The target is nucleoside 2-deoxyribosyltransferase from Candidatus Beckwithbacteria.

Target sequence: MKIHFMADLQGDQENYKRIINCIRKLGHTVITEHAAVRKYEDVKKETLEETQVYVKKMQNWLQQADIVVVETTTAGISIGFEIALALQYGKQVITIYKPNLENKAYVICGVDIERLQVVTYNDDNLEASLRLALGYAQEQVKTRFTMILSPDINAYLNQISRRGSNRSEYIRHLIRQDMKKKRQK

Starting minibinder: SSEYLASLSALELLDVAQREGSFLAVIFASQKIRRRNSDEEIAEILTQILRAPSADDAFDVLRRVAS

Predicted structure:
């Protein structure tokens, strides 16, 4: 699976590297690891234009990813906004954090949001925790898509079905044709 | 409590998030704000949040958009 990794730059970046390495060990591709290497001090000095470029890249990475993994032990308001953006794109989101009495990530515990997992971990169980969370998320990624159809679209698809065609396969065919057009251009 | 937070307005959620440090309230507020905005407007909002000099200034960005 393609994984977008997110975390607050003011957190434990060595721990982020361990998490990224563990995700790769479990057989996934991490397409973004910049939270483990970008320095908060350098980011604070970025121009407006540099920040705008980063935000557009981040939106593209979220769209490419199958699963988003977020380390929330140290997390600011922007991480919450980015989690909501990932969920709006229909991504599976796994938040992981080390619990303690002063950890703000505790307030995310007990969330019942579709496609959002909230997982605690420690240094001893990181791999086991990620294996379970990624395994669950992977099963959800290949799952059904549900949409509300307008009466005219529904009537047309019913007509296609009466002619012996599978509605889902017809829709997949149209999407695949559009994908081919975009790749050729 | 997630049902309670879902019933609140974006402005009420931002007040809860700032007062209590609730990421859940930030997520719910953000979902309500983005339902009304294009990808380009969302990129501008995130840009302002990332450039805010403090958490309080970042909340003010979200409040202006929610108003």
């Amino acid at each position: 699976m393609k994984i977008h990794f997110m975390a607050d730059l003011q957190g434990d970046q060595e721990n982020y590297k361990r998490i990224i390495n563990c995700i790769r060990k479990l057989g996934h591709t991490v397409i973004t690891e910049h939270a483990a290497v970008r320095k908060y001090e350098d980011v604070k000095k970025e121009t407006l234009e540099e920040t705008q470029v980063y935000v557009k890249k981040m939106q593209n990475w979220l769209q490419q990813a199958d699963i988003v993994v977020v380390e929330t032990t140290t997390a600011g308001i922007s991480i919450g906004f980015e989690i909501a953006l990932a969920l709006q794109y229909g991504k599976q989101v796994i938040t992981i954090y080390k619990p303690n009495l002063e950890n703000k990530a505790y307030v995310i515990c007990g969330v019942d949001i579709e496609r959002l997992q909230v997982v605690t971990y420690n240094d001893d169980n990181l791999e086991a925790s990620l294996r379970l969370a990624l395994g669950y998320a992977q099963e959800q990624v290949k799952t059904r898509f549900t949409m509300i159809l307008s009466p005219d679209i529904n009537a047309y698809l019913n007509q296609i079905s009466r002619r012996g065609s599978n509605r889902s396969e017809y829709i997949r065919h149209l999407i695949r044709q559009d994908m081919k057009k975009k790749r050729q251009k | 409590s997630s049902e309670y937070l879902a019933s609140l307005s974006a402005l009420e959620l931002l007040d809860v998030a700032q007062r209590e440090g609730s990421f859940l309230a930030v997520i719910f507020a953000s979902q309500k704000i983005r339902r009304r905005n294009s990808d380009e407007e969302i990129a501008e909002i995130l840009t302002q949040i990332l450039r805010a000099p403090s958490a309080d200034d970042a909340f003010d960005v979200l409040r202006r958009v929610a108003s």

Nothing here has been tested at the bench: every structure and every effect on binding is a model's prediction.

We begin with I42V, which is likely to benefit binding relative to the starting design. The binder's Ile42 rests against the target's Phe81 and Leu85, and valine, one carbon smaller, keeps both partners. The contacts alone don't explain the gain. This mutant becomes our reference, the design we build on and compare against.

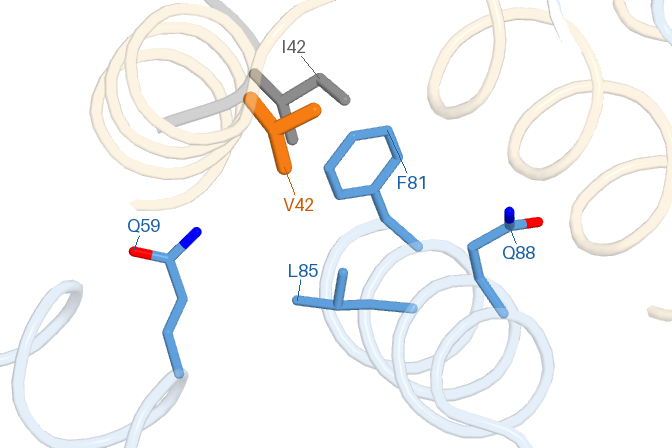
I42V beside the target's Phe81 and Leu85, with the old side chain in gray, the new one in orange and target residues in blue. Here and below, any dashes link polar atoms that lie close in one sampled model; a bond that most other predictions lack is treated as absent in the text.

For T47D, the predicted affinity falls far below the reference. The binder's Thr47 sits against the target's Thr51, whereas aspartate shifts toward Gln52 and Val55. Setting a charge beside a nonpolar valine, with no salt bridge in return, may be the cost. We keep threonine.

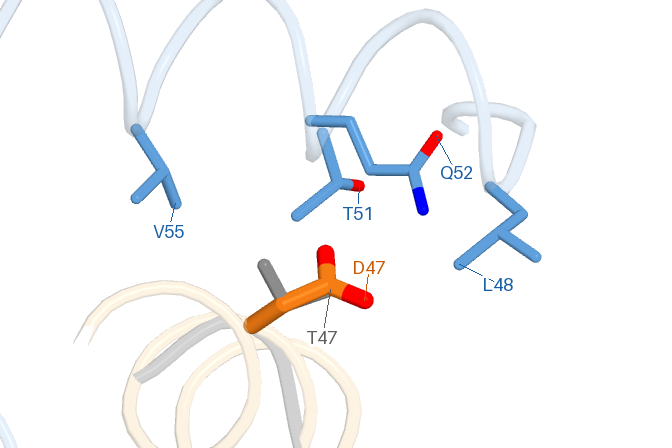
T47D with the target's Leu48, Thr51, Gln52 and Val55.

Swap in I49S and F59K, and we expect a much weaker binder. In the reference, Ile49 lies on the target's Ser78 and Phe81, and Phe59 on its Ile77 and Tyr106. The mutant cannot be placed reliably, so its contacts are unknown. Making both hydrophobic residues polar plausibly undermines this patch, though we can't divide the blame.

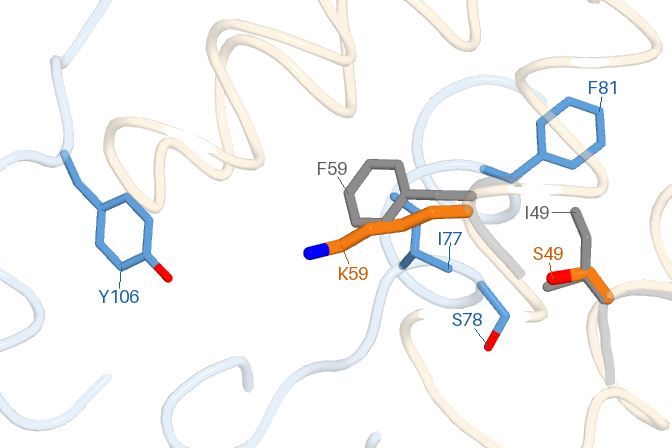
I49S and F59K with the target's Ile77, Ser78, Phe81 and Tyr106.

For this binder, T47Y is predicted to hinder binding. Tyrosine keeps threonine's contact with the target's Thr51 and adds Leu48, but the binder's Asp39 loses its backbone hydrogen bond to the target's Gln59. The ring may nudge the helix out of place. Taken with the aspartate result, this suggests a site suited to something small and neutral, and threonine stays.

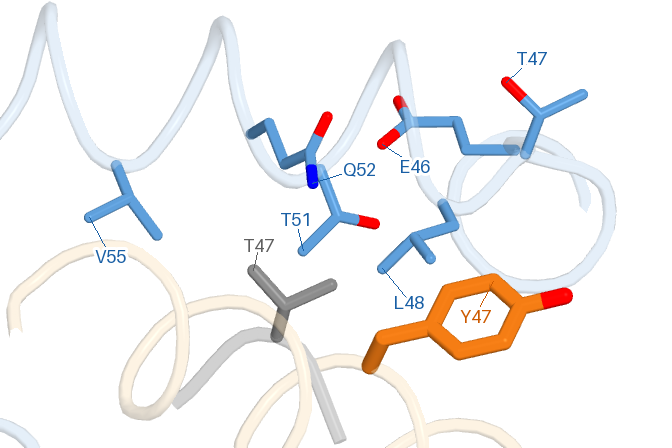
T47Y with the target's Leu48, Thr51 and neighboring residues.

Owing to I49P and L50N, the modelled complex weakens sharply, and we discard the pair. The binder's Ile49 had covered the target's Ser78 and Phe81, and Leu50 its Thr51 and Tyr54. The mutant's position on the target is too uncertain to interpret. Proline tends to break helices and asparagine gives up nonpolar surface, so either could be responsible.

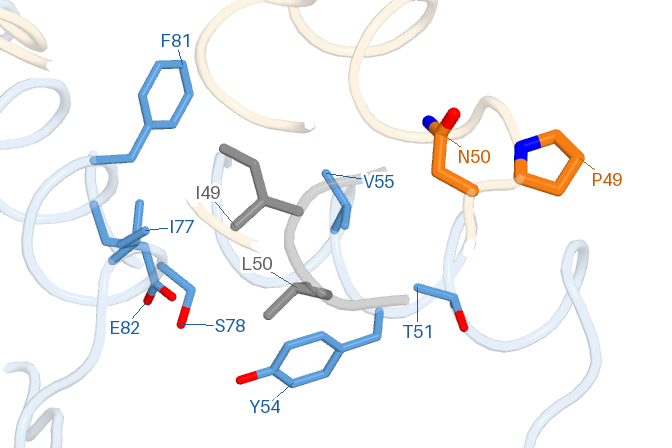
I49P and L50N, overlaid on the reference pose, with the target's Thr51, Tyr54, Ser78 and Phe81.

When I49D is introduced alone, the predicted complex is far weaker. Aspartate loses the target's Phe81 and only grazes Ser78, while the binder's Ala58 comes away from the target's Ile77. A new contact between the binder's Ile27 and the target's Gly80 does not compensate. Serine, proline and aspartate have all fared badly here, suggesting a need for a hydrophobic, helix-compatible residue. We keep isoleucine.

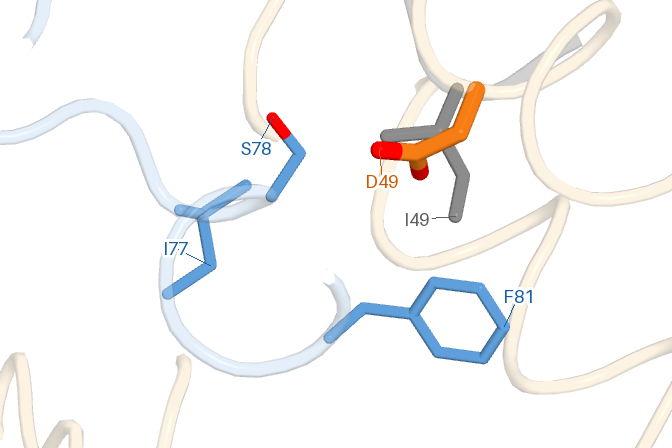
I49D with the target's Ile77, Ser78 and Phe81.

Q31L with A43D is likely to benefit binding relative to the reference. Gln31 touched the target's Ala84, and leucine extends that nonpolar contact to Leu87. Ala43 only brushed the target's Val55 and Gln59. Aspartate leans on Val55, forms a salt bridge with Lys56 and hydrogen-bonds to Gln59, which loses its bond to the binder's Asp39 backbone. Each mutation suits its surroundings, but neither can be credited alone. Both enter the reference.

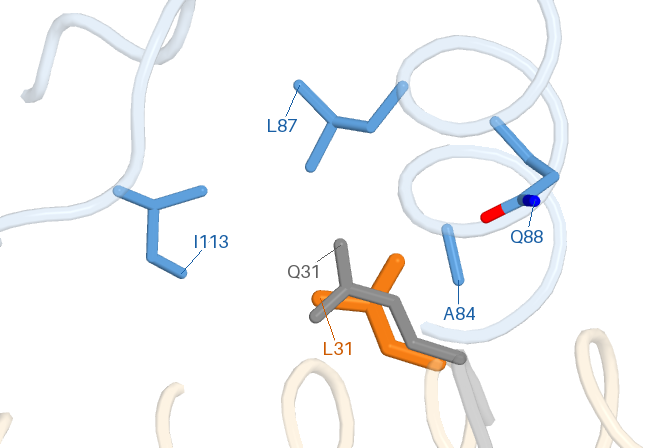
Q31L with the target's Ala84, Leu87, Gln88 and Ile113.

With R35T and L46I, predicted affinity declines, so neither is retained. Position 35 skims the target's Gln88 before and after. At 46, isoleucine keeps leucine's contacts with the target's Val55 and Phe81 but trades Glu82 for Met58. Branching close to the backbone may fit less well, although R35T could contribute. Elsewhere, new contacts from the binder's Ser2 and Ile33 are not enough to help.

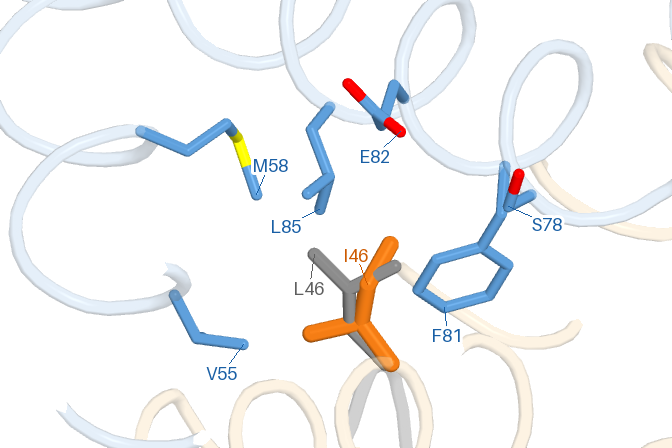
L46I with the target's Val55, Met58, Phe81 and Glu82.

Swap in L46V and L62F, and the design is expected to end up a far weaker binder. Valine, also branched near the backbone, makes the same trade of the target's Glu82 for Met58. Phenylalanine at 62 keeps the target's Phe81 and gains Ile77, which the binder's Ile49 loses. Poor reach at 46 or crowding at 62 could explain the result, and we keep both leucines.

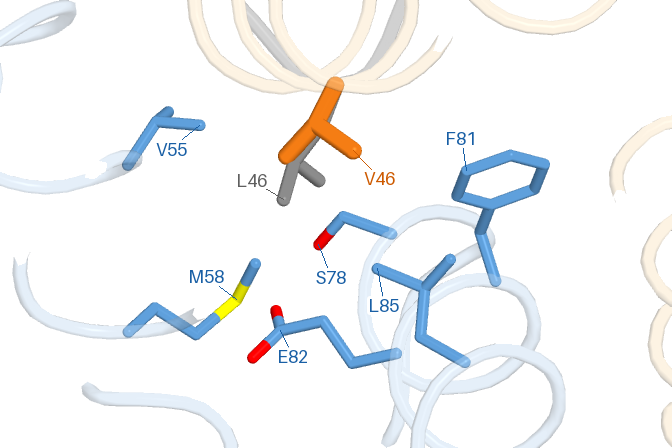
L46V with the target's Val55, Met58, Phe81 and Glu82.

For this binder, S2A with R35K is predicted to be neutral. Ser2 lightly touches the target's Asp112, and alanine makes similarly faint contact there and at Gly110. Lysine, like arginine, just brushes the target's Gln88. These fringe positions seem to tolerate conservative changes, and the reference stands.

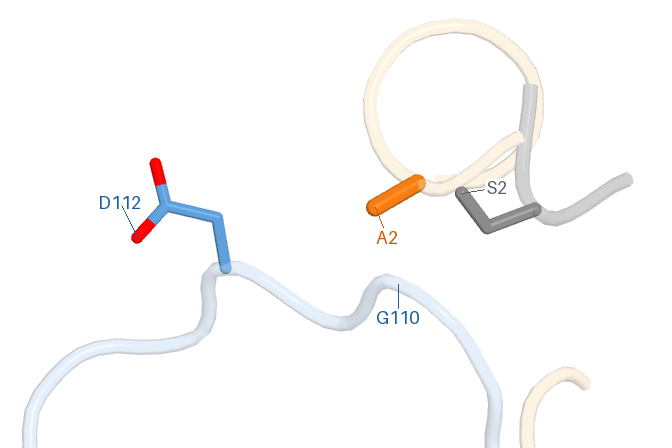
S2A with the target's Gly110 and Asp112.

Owing to A58L and L62M, the computed complex weakens. Leucine at 58 adds the target's Ser78 to alanine's contact with Ile77, but methionine at 62 loosens the hold on Phe81. The binder's Leu46 also loses the target's Glu82, and Ile49 loses Ile77. Perhaps the added bulk displaces neighbors that already fit. We drop both mutations.

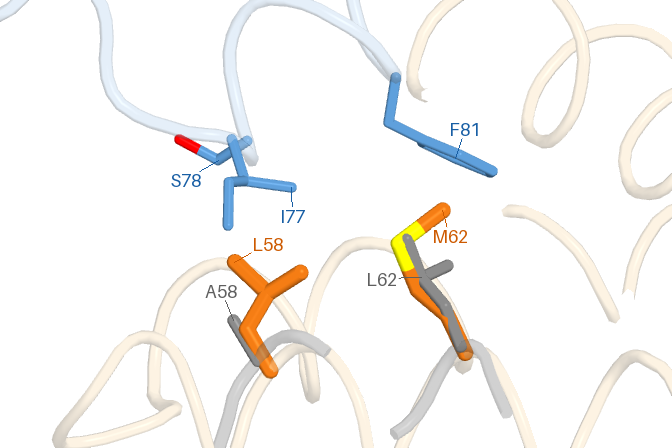
A58L and L62M with the target's Ile77, Ser78 and Phe81.

When L24D and L46Y are introduced, the predicted complex is tighter. Leu24 simply touched the target's Val111. Aspartate keeps that contact and hydrogen-bonds to the backbone of Cys109 and Gly110, as a carboxylate can when a loop offers exposed amides. Tyrosine at 46 retains the target's Val55, Phe81 and Glu82, adds Met58 and Leu85, and hydrogen-bonds to Glu82.

Elsewhere, the binder's Ser2 bonds to the target's Asp112 backbone and Phe28 reaches Val111, while Val42 gives up Leu85 and Ile49 gives up Ile77. We carry both mutations forward, though this mutant cannot separate their effects.

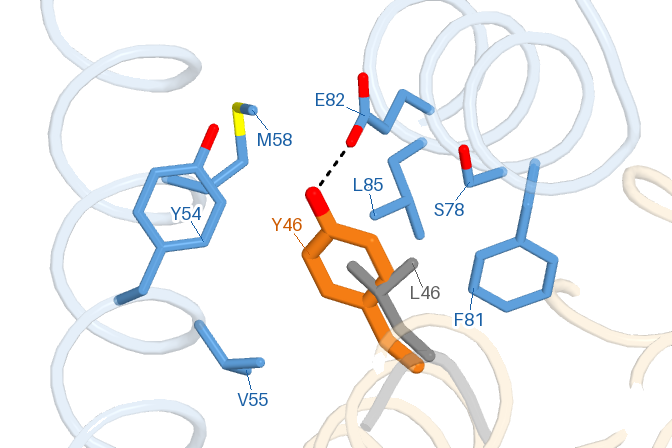
L46Y with the target's Val55, Met58, Phe81, Glu82 and Leu85.

D24H with L62I is likely to be highly detrimental to binding. Histidine still meets the target's Val111 but loses aspartate's bonds to Cys109 and Gly110, and the binder's Phe23 comes off the same loop at Ile108. Isoleucine at 62 exchanges the target's Phe81 for Ile77. Losing the loop bonds is a plausible cause, but every mutant that replaces Leu62 has also done worse. The reference is unchanged.

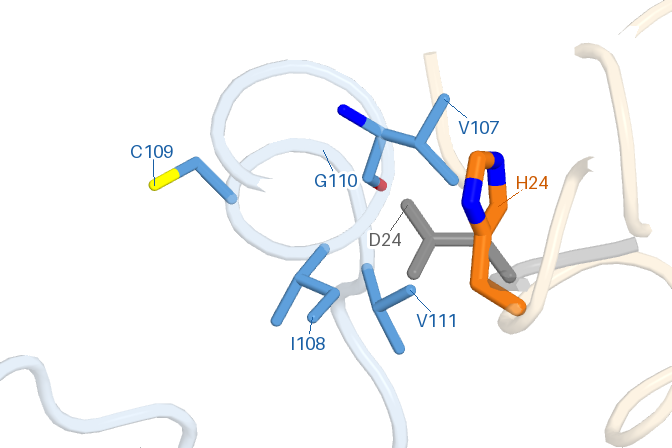
D24H with the target's loop from Val107 to Val111.

For E40D with Y46L, predicted affinity shows no real departure from the reference. Glu40 had no consistent partner, and aspartate only grazes the target's Lys56. Restoring leucine at 46 gives up the target's Met58, Leu85 and the hydrogen bond to Glu82, while the binder's Val42 recovers Leu85. Unless E40D masks a loss, tyrosine is dispensable, which points to Asp24 as the main source of the earlier gain. We stay with the reference.

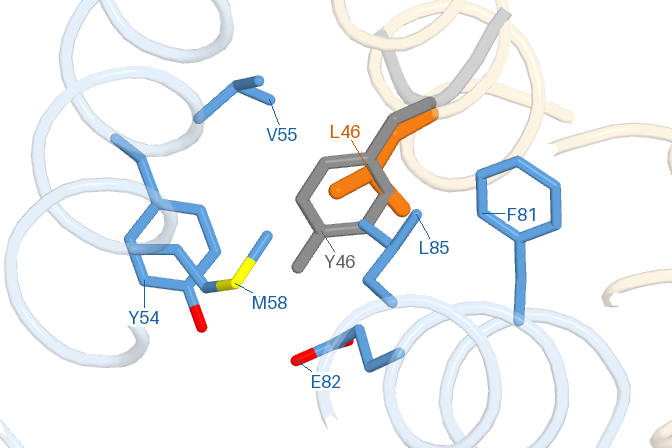
Y46L with the target's Val55, Met58, Phe81, Glu82 and Leu85.

Swap in S30Y, and the model gives a much weaker binder. Ser30 sits against the target's Phe81, and tyrosine adds Ala84. However, the binder's Ser2 and Asp24 lose their hydrogen bonds to the target's Asp112 and Cys109, and Arg34 loses Leu85. The large ring probably wedges the surfaces apart, so serine stays.

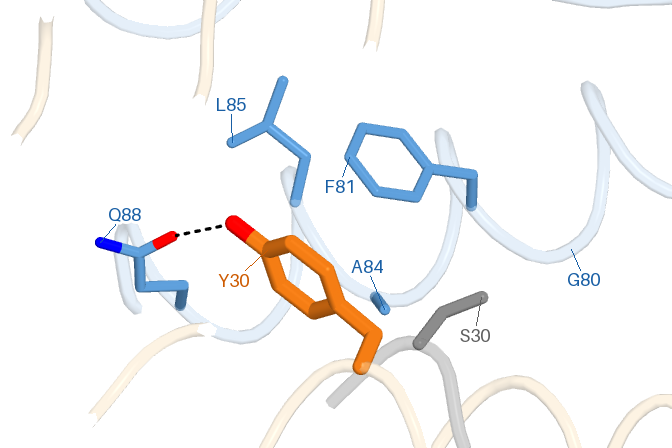
S30Y with the target's Gly80, Phe81, Ala84 and Leu85.

For this binder, R51F is predicted to leave binding about the same. Arg51 hydrogen-bonds to the target's Thr51 and to the backbone of its Glu46 and Thr47. Phenylalanine forfeits those bonds but lies against the target's Thr47, Leu48 and Thr51. Nonpolar contact may make up for polar bonds that water competes for anyway. We keep arginine.

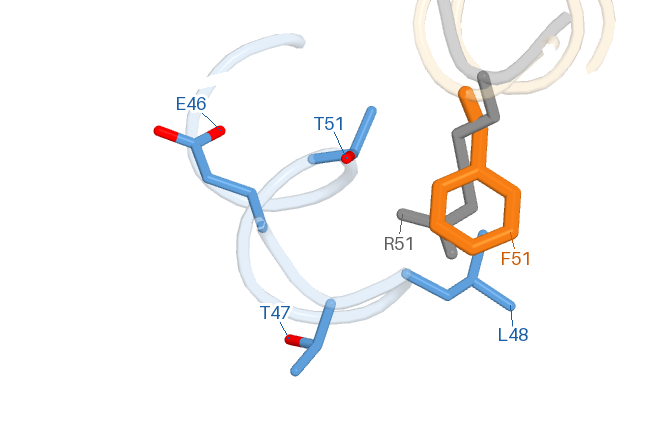
R51F with the target's Glu46, Thr47, Leu48 and Thr51.

The best design overall therefore carries L24D, Q31L, I42V, A43D and L46Y. It is predicted to bind far better than the starting design, with a confidently modelled interface.

Final sequence: SSEYLASLSALELLDVAQREGSFDAVIFASLKIRRRNSDEEVDEIYTQILRAPSADDAFDVLRRVAS

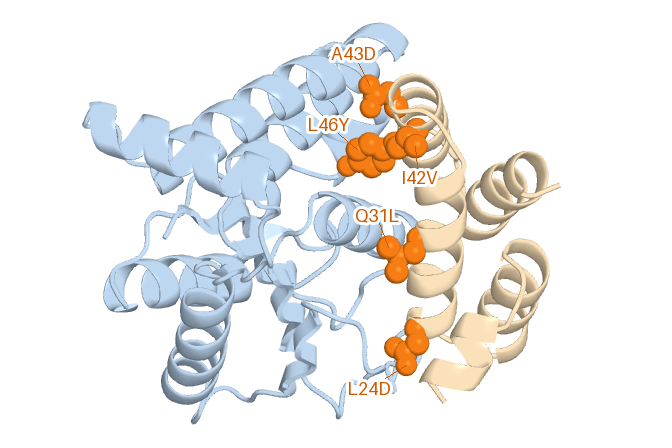
The final complex, with the target in pale blue, the binder in pale orange and the mutated side chains as orange spheres.

So what does this target want? The predictions favor a close, largely hydrophobic fit over its helix from Ile77 to Gln88, centered on Phe81. On the binder, that means isoleucine at 49, valine at 42, leucine or tyrosine at 46, and something small at 30. The binder's Phe23, though never varied, makes broad contact with this helix and the adjacent loop. Leu31, Leu50, Ala58, Phe59 and Leu62 complete the nonpolar surface, with support only from paired mutations.

Around that core, the predictions favor acidic residues that have specific partners: Asp24 at the target's Cys109 and Gly110 backbone, and Asp43 at its Lys56 and Gln59. Small, neutral threonine suits binder position 47, while 2, 35, 40 and 51 appear more forgiving.

They disfavor aspartate at binder positions 47 and 49, aromatic bulk at 30 and 47, and, less certainly, proline or serine at 49, isoleucine or valine at 46, and replacing Asp24 or Leu62. Above all, a side chain that reaches more of the target is no predicted gain if it unseats the contacts around it.